# Nanobody design review: the signal transduction protein TRAP

The target is TRAP from Bacillales: MIKAVNTIRIKKGTADEIAEKFNKAKSVHTFDGFVLMEVLIKENTEEFDEIQVCTTWEDHASFEAWRESRATRKAHEAQNNPKDDKAESPILGTELTTYEVHVQHHPAG

The starting nanobody, numbered sequentially along the chain like the target: QVQLQESGGGLVQAGGSLRLSCAASGSVIGSNFVGWYRQAPGKQREFVAISEDDITKYAGSVKGRFTISRDNAKNTVYLQMNSLEPEDTAVYYCNVDIYFFDYWGQGTQVTVSA

Co-folded model of the target and the binder:
Amino acid sequence: MIKAVNTIRIKKGTADEIAEKFNKAKSVHTFDGFVLMEVLIKENTEEFDEIQVCTTWEDHASFEAWRESRATRKAHEAQNNPKDDKAESPILGTELTTYEVHVQHHPAG
Amino acid sequence: QVQLQESGGGLVQAGGSLRLSCAASGSVIGSNFVGWYRQAPGKQREFVAISEDDITKYAGSVKGRFTISRDNAKNTVYLQMNSLEPEDTAVYYCNVDIYFFDYWGQGTQVTVSA
Repeated sequence: MIKAVNTIRIKKGTADEIAEKFNKAKSVHTFDGFVLMEVLIKENTEEFDEIQVCTTWEDHASFEAWRESRATRKAHEAQNNPKDDKAESPILGTELTTYEVHVQHHPAG
Repeated sequence: QVQLQESGGGLVQAGGSLRLSCAASGSVIGSNFVGWYRQAPGKQREFVAISEDDITKYAGSVKGRFTISRDNAKNTVYLQMNSLEPEDTAVYYCNVDIYFFDYWGQGTQVTVSA
């Protein structure tokens, strides 16, 4: 079981607005091997806000299949979806890290 | 705010090579989908190449001739274009996709003469 964590550094004061964009359902939850998605807002930040978009998958192969599906979709979408979004974006930087989920505990039933 | 700036376009004879560069103003190249698209006069913008970590895809018309690459330390993405043909003439655009945010450069003109 793996967890992919995309850490996104954003302009101070914008974390809630950006995190809310993930409230709408996405197709990622329909992929084989998908376990969980979480969007976390870092508490007590100073100069920047930070969110983490986390997805948990049964194995690396499931995560890679989803990434491959995204790449294929993006290769086709640019022709049919001319995005000319000139609105200022609050994103300052991103970093993806993957972790092996070694131990989990869940509430007793 | 992320900004993208392309460079390296120009005029070249058929069979020649060019290397396009796209510099990003933030640390956004290393972990996101980065790509090149092009638009010829009177045509819709079309996909050329996309890369994310170990995933790479090319349009059929450029496969084997064009290579996308990245330098994460310089926060820059490249497009090496070899064996250029007049049909490759277009404005080339750099793209970085971060979830629901798409970033596009201003474009750089590539002109391939017969």

All structures and binding outcomes here are computed predictions, not measurements.

Trial 1. D54E+I55P changes CDR2, where Asp54 forms a salt bridge with the target's Arg67 and Ile55 rests against its helical Arg67 and Glu68. The binder is predicted to be looser than the parent sequence. The variant cannot be placed reliably, so its contacts are unknown. Proline may distort the loop, though the longer acid could also contribute.

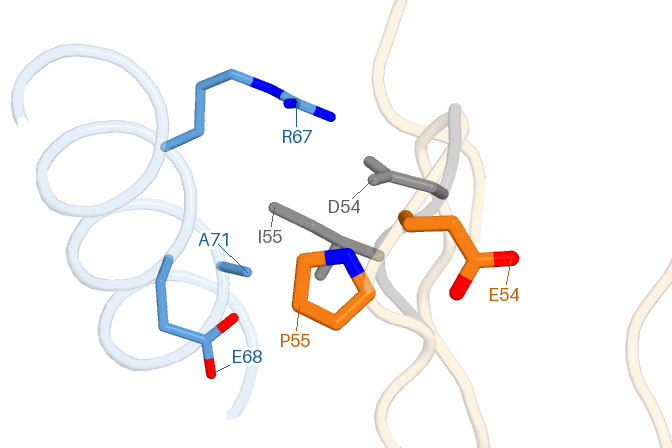
I55P and D54E overlaid on the parent's pose, with old side chains gray, new ones orange, and target Arg67, Glu68 and Ala71 blue. Dashes in these pictures mark polar contacts in a single prediction; the text goes by what most predictions agree on, which may be fewer bonds.

Trial 2. S27K+F33I+F101W alters Ser27, whose backbone bonds to target Thr94; Phe33, against target Arg70, Ala71 and Lys74; and Phe101 in CDR3, against target Ile18 and Ser89 through Ile91. These changes are expected to leave binding about as potent as the parent's, and they are not kept. Lys27 retains the backbone bond, Ile33 loses Ala71, and Trp101 adds target Lys21. Similar nonpolar contacts probably explain the tolerance.

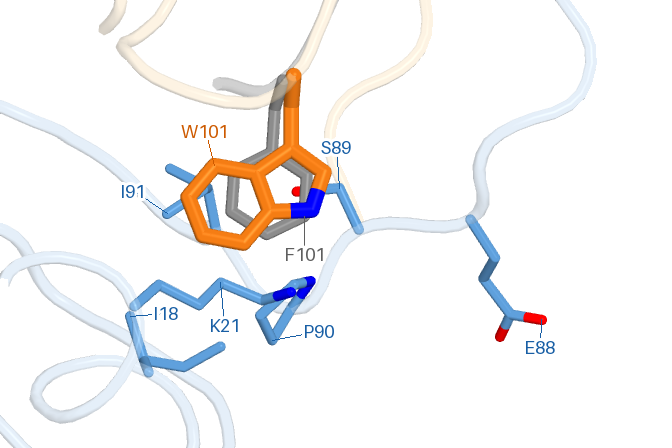
F101W beside target Ile18, Lys21, Ser89 and Ile91.

Trial 3. N32L+K57Y replaces Asn32, which hydrogen-bonds to target Thr94, and Lys57, which pairs with target Glu68 and lies along Ala71 and Thr72. With these changes built in, the target is predicted to find the binder a looser partner. The pose moves: Leu32 meets target Trp66 and Leu96, while Tyr57 only grazes the helix. The new nonpolar contacts apparently cannot repay the lost hydrogen bond and salt bridge.

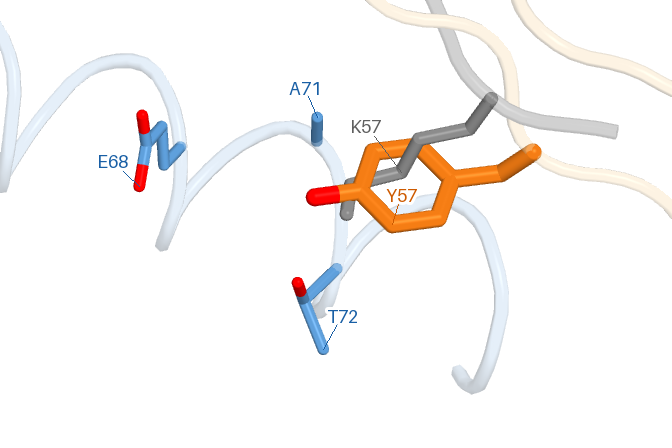
K57Y beside target Glu68, Ala71 and Thr72.

Trial 4. I98T+D102E+Y103G changes CDR3, where Ile98 contacts target Ile91 and Thr94, Asp102 touches target Lys83, and Tyr103 hydrogen-bonds to target Ser89. Given these changes, the binder is predicted to bind worse than its parent. Glu102 forms salt bridges with target Lys74 and Lys83, but Thr98 makes only faint contact and Gly103 none that lasts. Lost packing plausibly outweighs the added charge pairing.

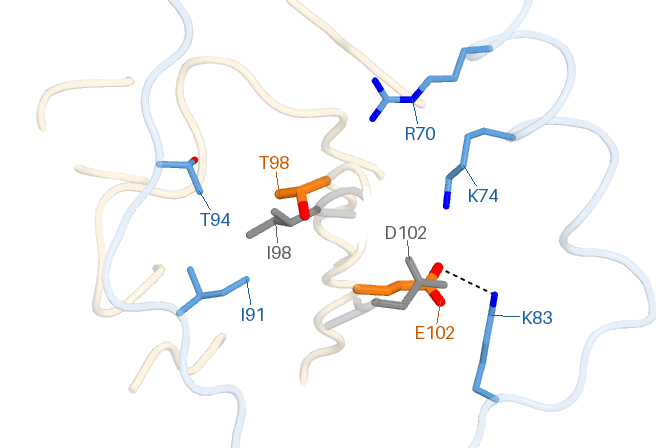
D102E and I98T near target Lys74, Lys83, Ile91 and Thr94.

Trial 5. G26D+F33Y changes CDR1, where Gly26 skims target Leu92 and Phe33 lies against target Arg70, Ala71 and Lys74. Following these changes, the target is expected to be bound worse than by the parent sequence. Tyr33 bonds to the backbone of target Arg67 but leaves Lys74, and Asp26 presses against Leu92. A charge beside leucine, or the loss of glycine's flexibility, could be the cost.

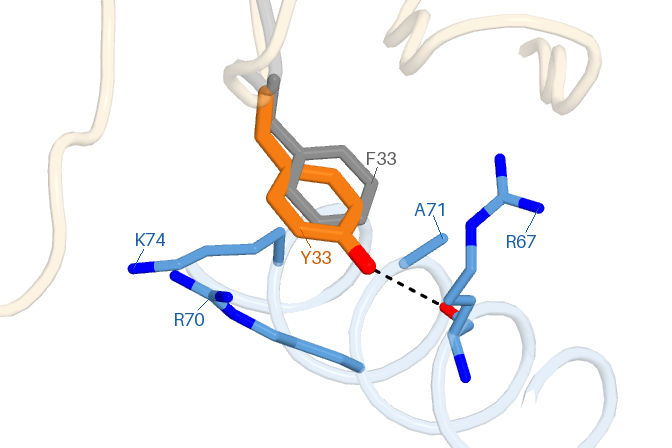
F33Y beside target Arg67, Arg70, Ala71 and Lys74.

Trial 6. N32I+I55F+F100L replaces Asn32, bonded to target Thr94; Ile55, against target Arg67 and Glu68; and Phe100, against the target's helical Lys21 and Phe22. Modelled binding is looser than the parent's. Leu100 keeps the same partners, Phe55 trades Glu68 for target Glu64, and Ile32 touches Thr94 without a hydrogen bond. The binder shifts and Ser27 also loses its bond to Thr94, suggesting a weakened hold on that strand.

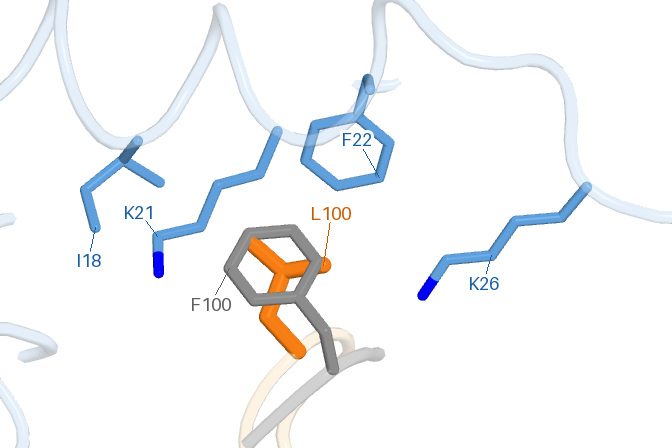
F100L beside target Ile18, Lys21, Phe22 and Lys26.

Trial 7. N32S+F33W+I55N changes Asn32, bonded to target Thr94, along with Phe33 and Ile55, both against the target helix bearing Arg67 and Ala71. This is predicted to render the binder far less potent at binding than the parent sequence. No dependable pose emerges. Serine may be too short, tryptophan too bulky or asparagine too polar, but these possibilities cannot be separated.

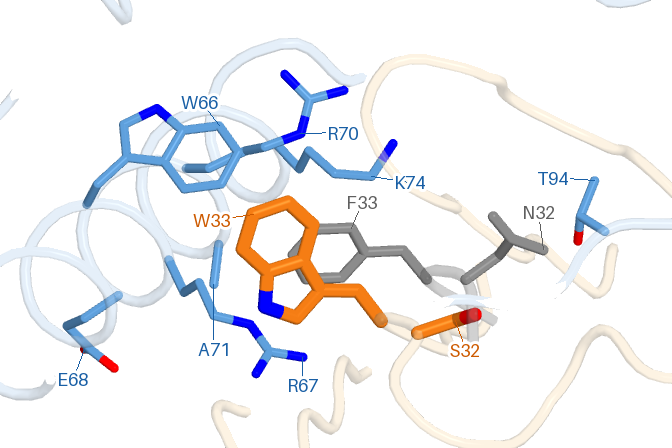
F33W and N32S near target Arg67, Arg70, Lys74 and Thr94.

Trial 8. F100W+Y103V replaces Phe100, against target Lys21 and Phe22, and Tyr103, bonded to target Ser89. The target is predicted to find this an essentially unchanged partner, so the parent stays. Trp100 reaches target Phe22, Lys26, Met37 and Trp66, while Val103 scarcely meets Ser89 and the binder's Tyr99 loses its bond to target Asn6. Gains and losses may cancel.

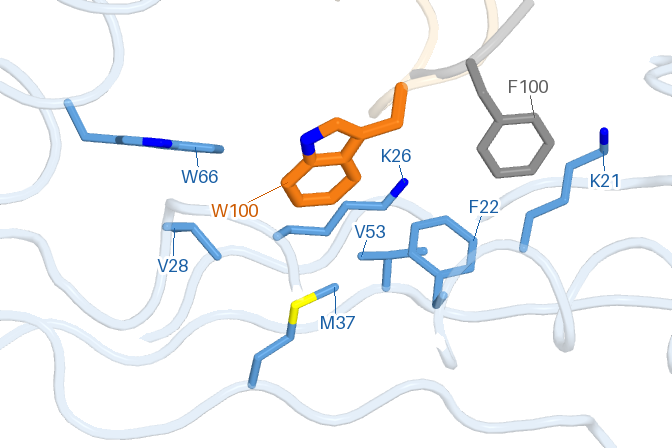
F100W among target Phe22, Lys26, Met37 and Trp66.

Trial 9. S31T+D53E+D102T alters Ser31, against target Leu96; Asp53, paired with target Arg67; and Asp102, against target Lys83. The resulting binder is expected to bind much as before, and the changes are set aside. Thr31 keeps Leu96, Glu53 loses the salt bridge, and Thr102 only brushes target Asp84. The binder's Glu52 and Asp54 still pair with Arg67, which may make the bridge from position 53 dispensable here.

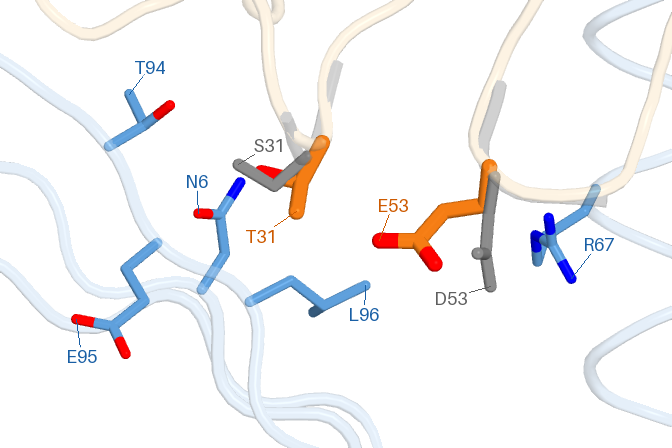
S31T and D53E near target Arg67 and Leu96.

Trial 10. F33R+I98F+Y103P replaces Phe33, against target Arg70, Ala71 and Lys74; Ile98, against target Ile91 and Thr94; and Tyr103, bonded to target Ser89. Afterward, the target is expected to be bound far worse than by the parent sequence. The complex is too uncertain to read contacts from. Arginine facing a positive helix, crowding at position 98 and a proline constraining CDR3 are all plausible causes.

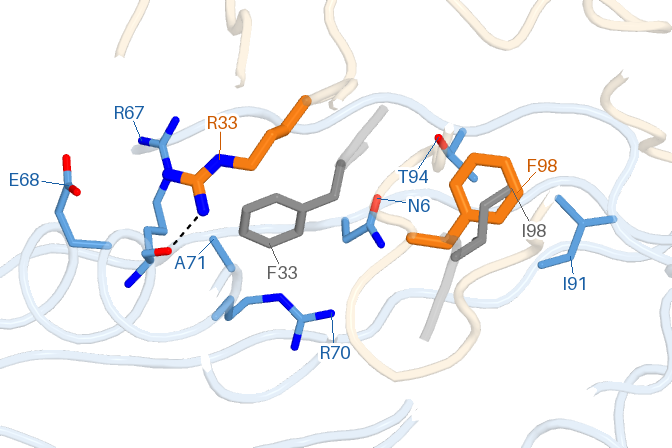
F33R and I98F near target Arg67, Arg70, Ile91 and Thr94.

Trial 11. G30S+Y103F changes Gly30, which has no stable target contact, and Tyr103, bonded to target Ser89. The binder is predicted to be tighter, and it becomes the parent sequence. Phe103 gives up the hydrogen bond but lies against target Ser89 and Ile91. Ser30 lightly touches target Thr94, and the binder's Val2 gains target Leu92. Extra nonpolar contact or a steadier CDR1 could account for the gain.

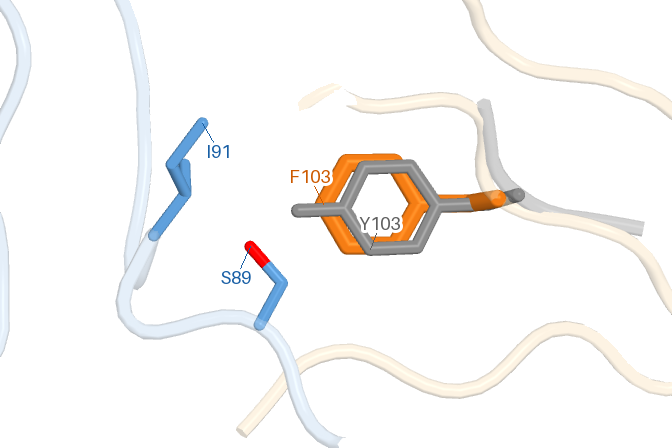
Y103F beside target Ser89 and Ile91.

Trial 12. S31D+F100W+F101Y alters Ser31, against target Leu96; Phe100, against target Lys21, Phe22 and Lys26; and Phe101, between target Ile18, Lys21 and the Ser89 loop. These changes leave computed binding about equally potent, and the parent is retained. Asp31 keeps Leu96, Trp100 extends to target Met37 and Trp66 and bonds to the Lys24 backbone, and Tyr101 bonds to Ser89. The binder's Asp53 and Tyr99 lose polar links to target Arg67 and Asn6, perhaps offsetting those additions.

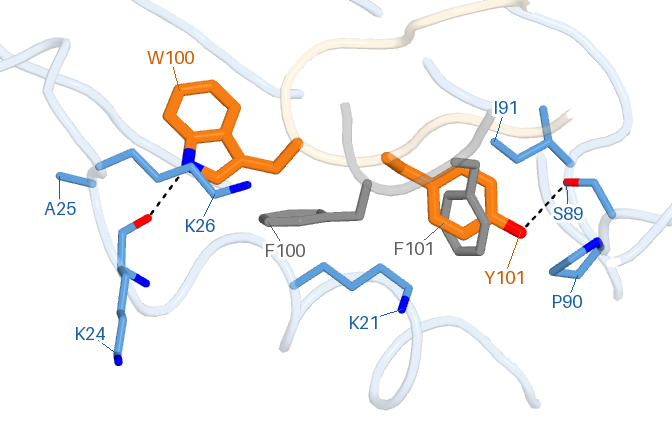
F101Y and F100W near target Lys21, Lys24, Lys26 and Ser89.

Trial 13. S31G+E52W+Y99F replaces Ser31, against target Leu96; Glu52, paired with target Arg67; and Tyr99, which bonds to target Asn6 and sits among Ile8, Phe22 and Val53. The target is predicted to find this a tighter partner, and all three changes are carried forward. Trp52 spreads over target Trp66, Arg67 and Arg70, Phe99 keeps its neighbors without the hydrogen bond, and Gly31 makes little contact. Aromatic packing along arginines and removal of a hydroxyl from a largely nonpolar pocket may each help.

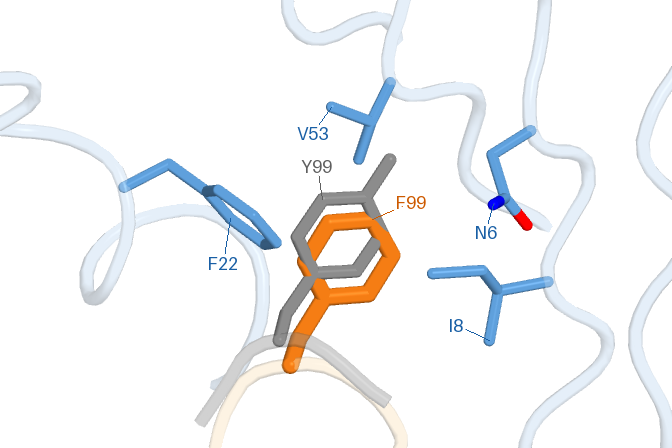
Y99F among target Asn6, Ile8, Phe22 and Val53.

Trial 14. D54Y+F103R changes Asp54, paired with target Arg67 but near the like-charged Glu64, and Phe103, against target Ser89 and Ile91. With these changes, the binder is predicted to bind worse than its parent. Tyr54 finds no lasting partner, and Arg103 bonds to the backbone of target Ala87. That bond probably cannot replace both the salt bridge and the ring's packing.

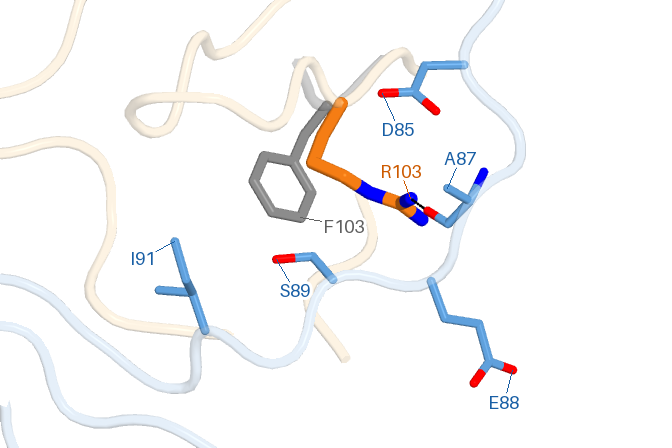
F103R near target Ala87, Ser89 and Ile91.

Trial 15. T56A+D102E+F103Y alters Thr56, which has no steady target contact; Asp102, now paired with target Lys74; and Phe103, against target Ser89 and Ile91. Following these changes, the target is expected to be bound better, and this becomes the parent sequence. Tyr103 restores the Ser89 hydrogen bond, while Ala56 and Glu102 hold no stable contact. The binder's Gln1 and Gly31 gain bonds to target Glu88 and Arg67, though Trp52 loses Trp66 and Arg70. The benefit may be partly indirect, and since the opposite change at 103 also accompanied a gain, neither ring is clearly preferable.

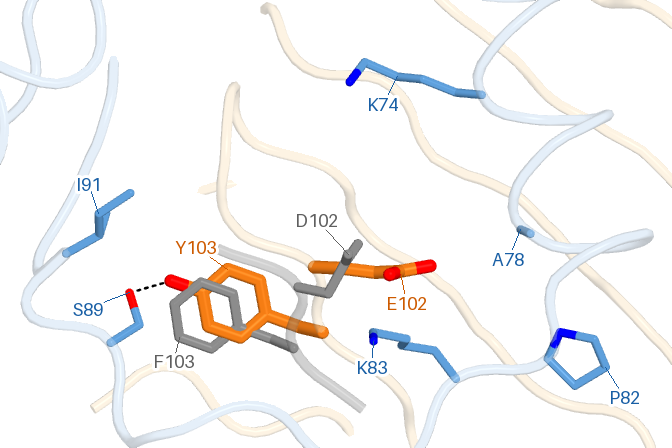
F103Y and D102E near target Lys74, Lys83, Ser89 and Ile91.

Trial 16. S27T+F100W replaces Ser27, backbone-bonded to target Thr94, and Phe100, which in this parent has no steady target contact. The binder is predicted to be looser than the parent sequence. Trp100 meets target Lys21, Phe22 and Lys26 and bonds to Lys83 through backbone, but Thr27 loses the Thr94 bond. Since Trp100 was tolerated in earlier combinations, branched threonine disturbing the strand pairing is the likelier cause.

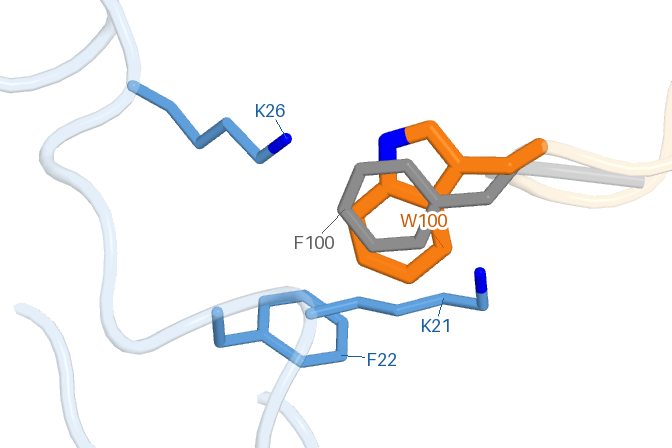
F100W beside target Lys21, Phe22 and Lys26.

Trial 17. S27T+D53N+F100R changes Ser27, backbone-bonded to target Thr94; Asp53, paired with target Arg67; and the unengaged Phe100. This is expected to make binding far less potent than the parent's. The binder repositions, Thr27 again loses the backbone bond, Asn53 touches Arg67 without a salt bridge, and Arg100 approaches target Lys26. Charge repulsion probably compounds the lost polar links.

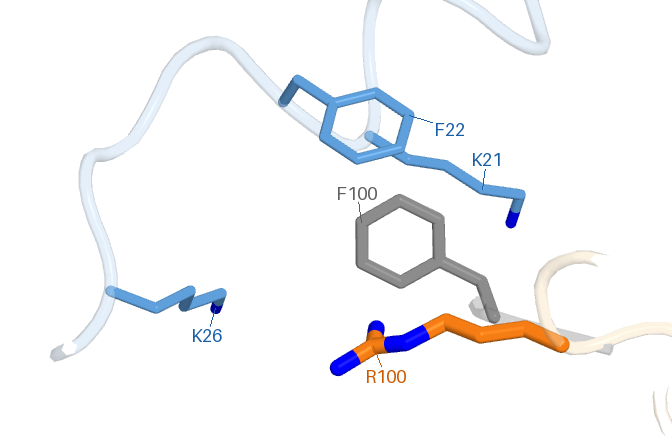
F100R near target Lys21, Phe22 and Lys26.

Trial 18. F33Y+F99A+F101L alters Phe33, along the target helix from Arg67 to Lys74; Phe99, against target Asn6, Phe22 and Val53; and Phe101, against target Ile18, Lys21 and Ile91. The target is predicted to find this a comparable partner, and the parent stands. Tyr33 bonds to the Arg67 backbone, and Ala99 keeps Asn6 and Val53. Leu101 takes up Phe22 and the binder's Ile98 reaches target Ile8, so neighbors may compensate for the missing ring at 99.

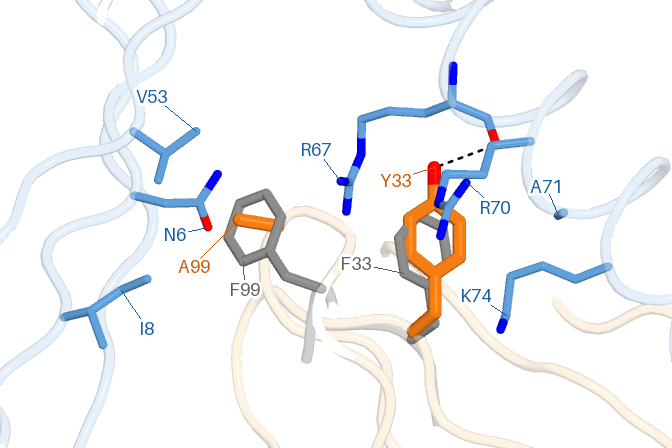
F99A and F33Y near target Asn6, Val53, Arg67 and Arg70.

Trial 19. V28T+S30L+F100D replaces Val28 and Ser30, both lightly touching the target strand at Thr94, and the unengaged Phe100. Given these changes, the binder is predicted to bind far worse than its parent. Thr28 settles against Thr94, Leu30 grazes the strand, and Asp100 forms no salt bridge with nearby target Lys26. The pose moves and the binder's Ser27 and Gln1 lose their hydrogen bonds, suggesting a disturbed CDR1, though Asp100 may share the cost.

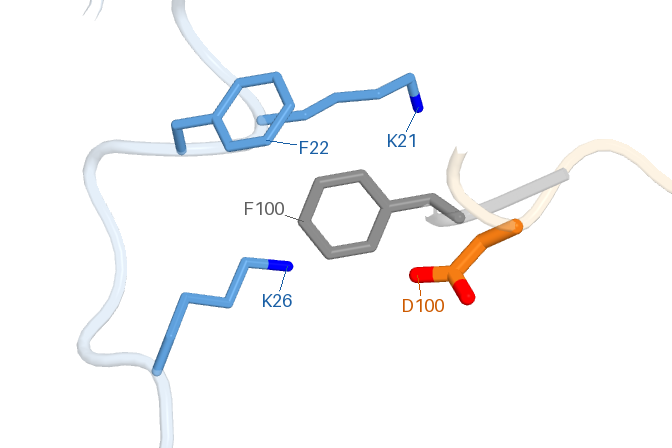
F100D near target Lys21, Phe22 and Lys26.

The best design comes from trial 15. It carries G30S+S31G+E52W+T56A+Y99F+D102E relative to the start, and is predicted to bind far better, with a confidently modelled interface.

Its sequence is: QVQLQESGGGLVQAGGSLRLSCAASGSVISGNFVGWYRQAPGKQREFVAISWDDIAKYAGSVKGRFTISRDNAKNTVYLQMNSLEPEDTAVYYCNVDIFFFEYWGQGTQVTVSA

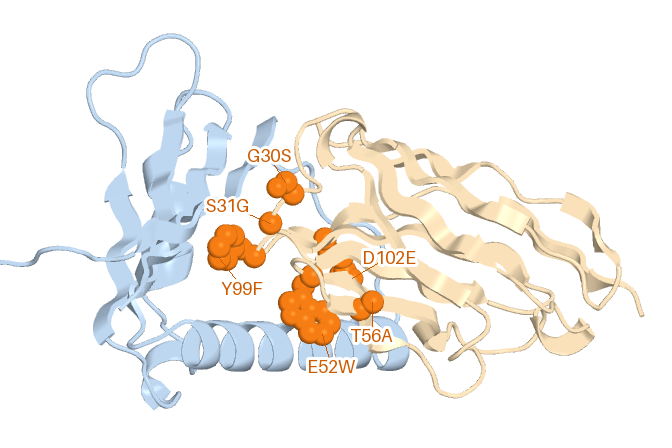
The final complex, with the target pale blue, the binder pale orange and side chains differing from the start as orange spheres.

Because every trial combines changes, preferences at single positions are inferences. The predictions favor a CDR1 held to the target's Thr94 by the Ser27 backbone and the Asn32 side chain. Along the target helix from Arg67 to Lys74, they favor Phe33 and Trp52 for packing, with Asp53 and Asp97 pairing with Arg67 and Lys74, and Lys57 bonding to Thr72. Isoleucine or tyrosine can be tolerated at 33.

In CDR3, the predictions favor Ile98 against target Ile91 and Thr94, Phe99 against target Phe22 and Val53, a nonpolar or aromatic residue at 101, and phenylalanine or tyrosine at 103 beside target Ser89. The ring at 99 appears expendable when neighbors compensate, and enlarging position 100 brings more contact without a predicted gain.

The predictions also favor avoiding changes seen only in designs predicted to bind worse: threonine at 27, replacements of Asn32, Asp54, Ile55 or Ile98, tryptophan or arginine at 33, either charge at 100, and glycine, proline or arginine at 103.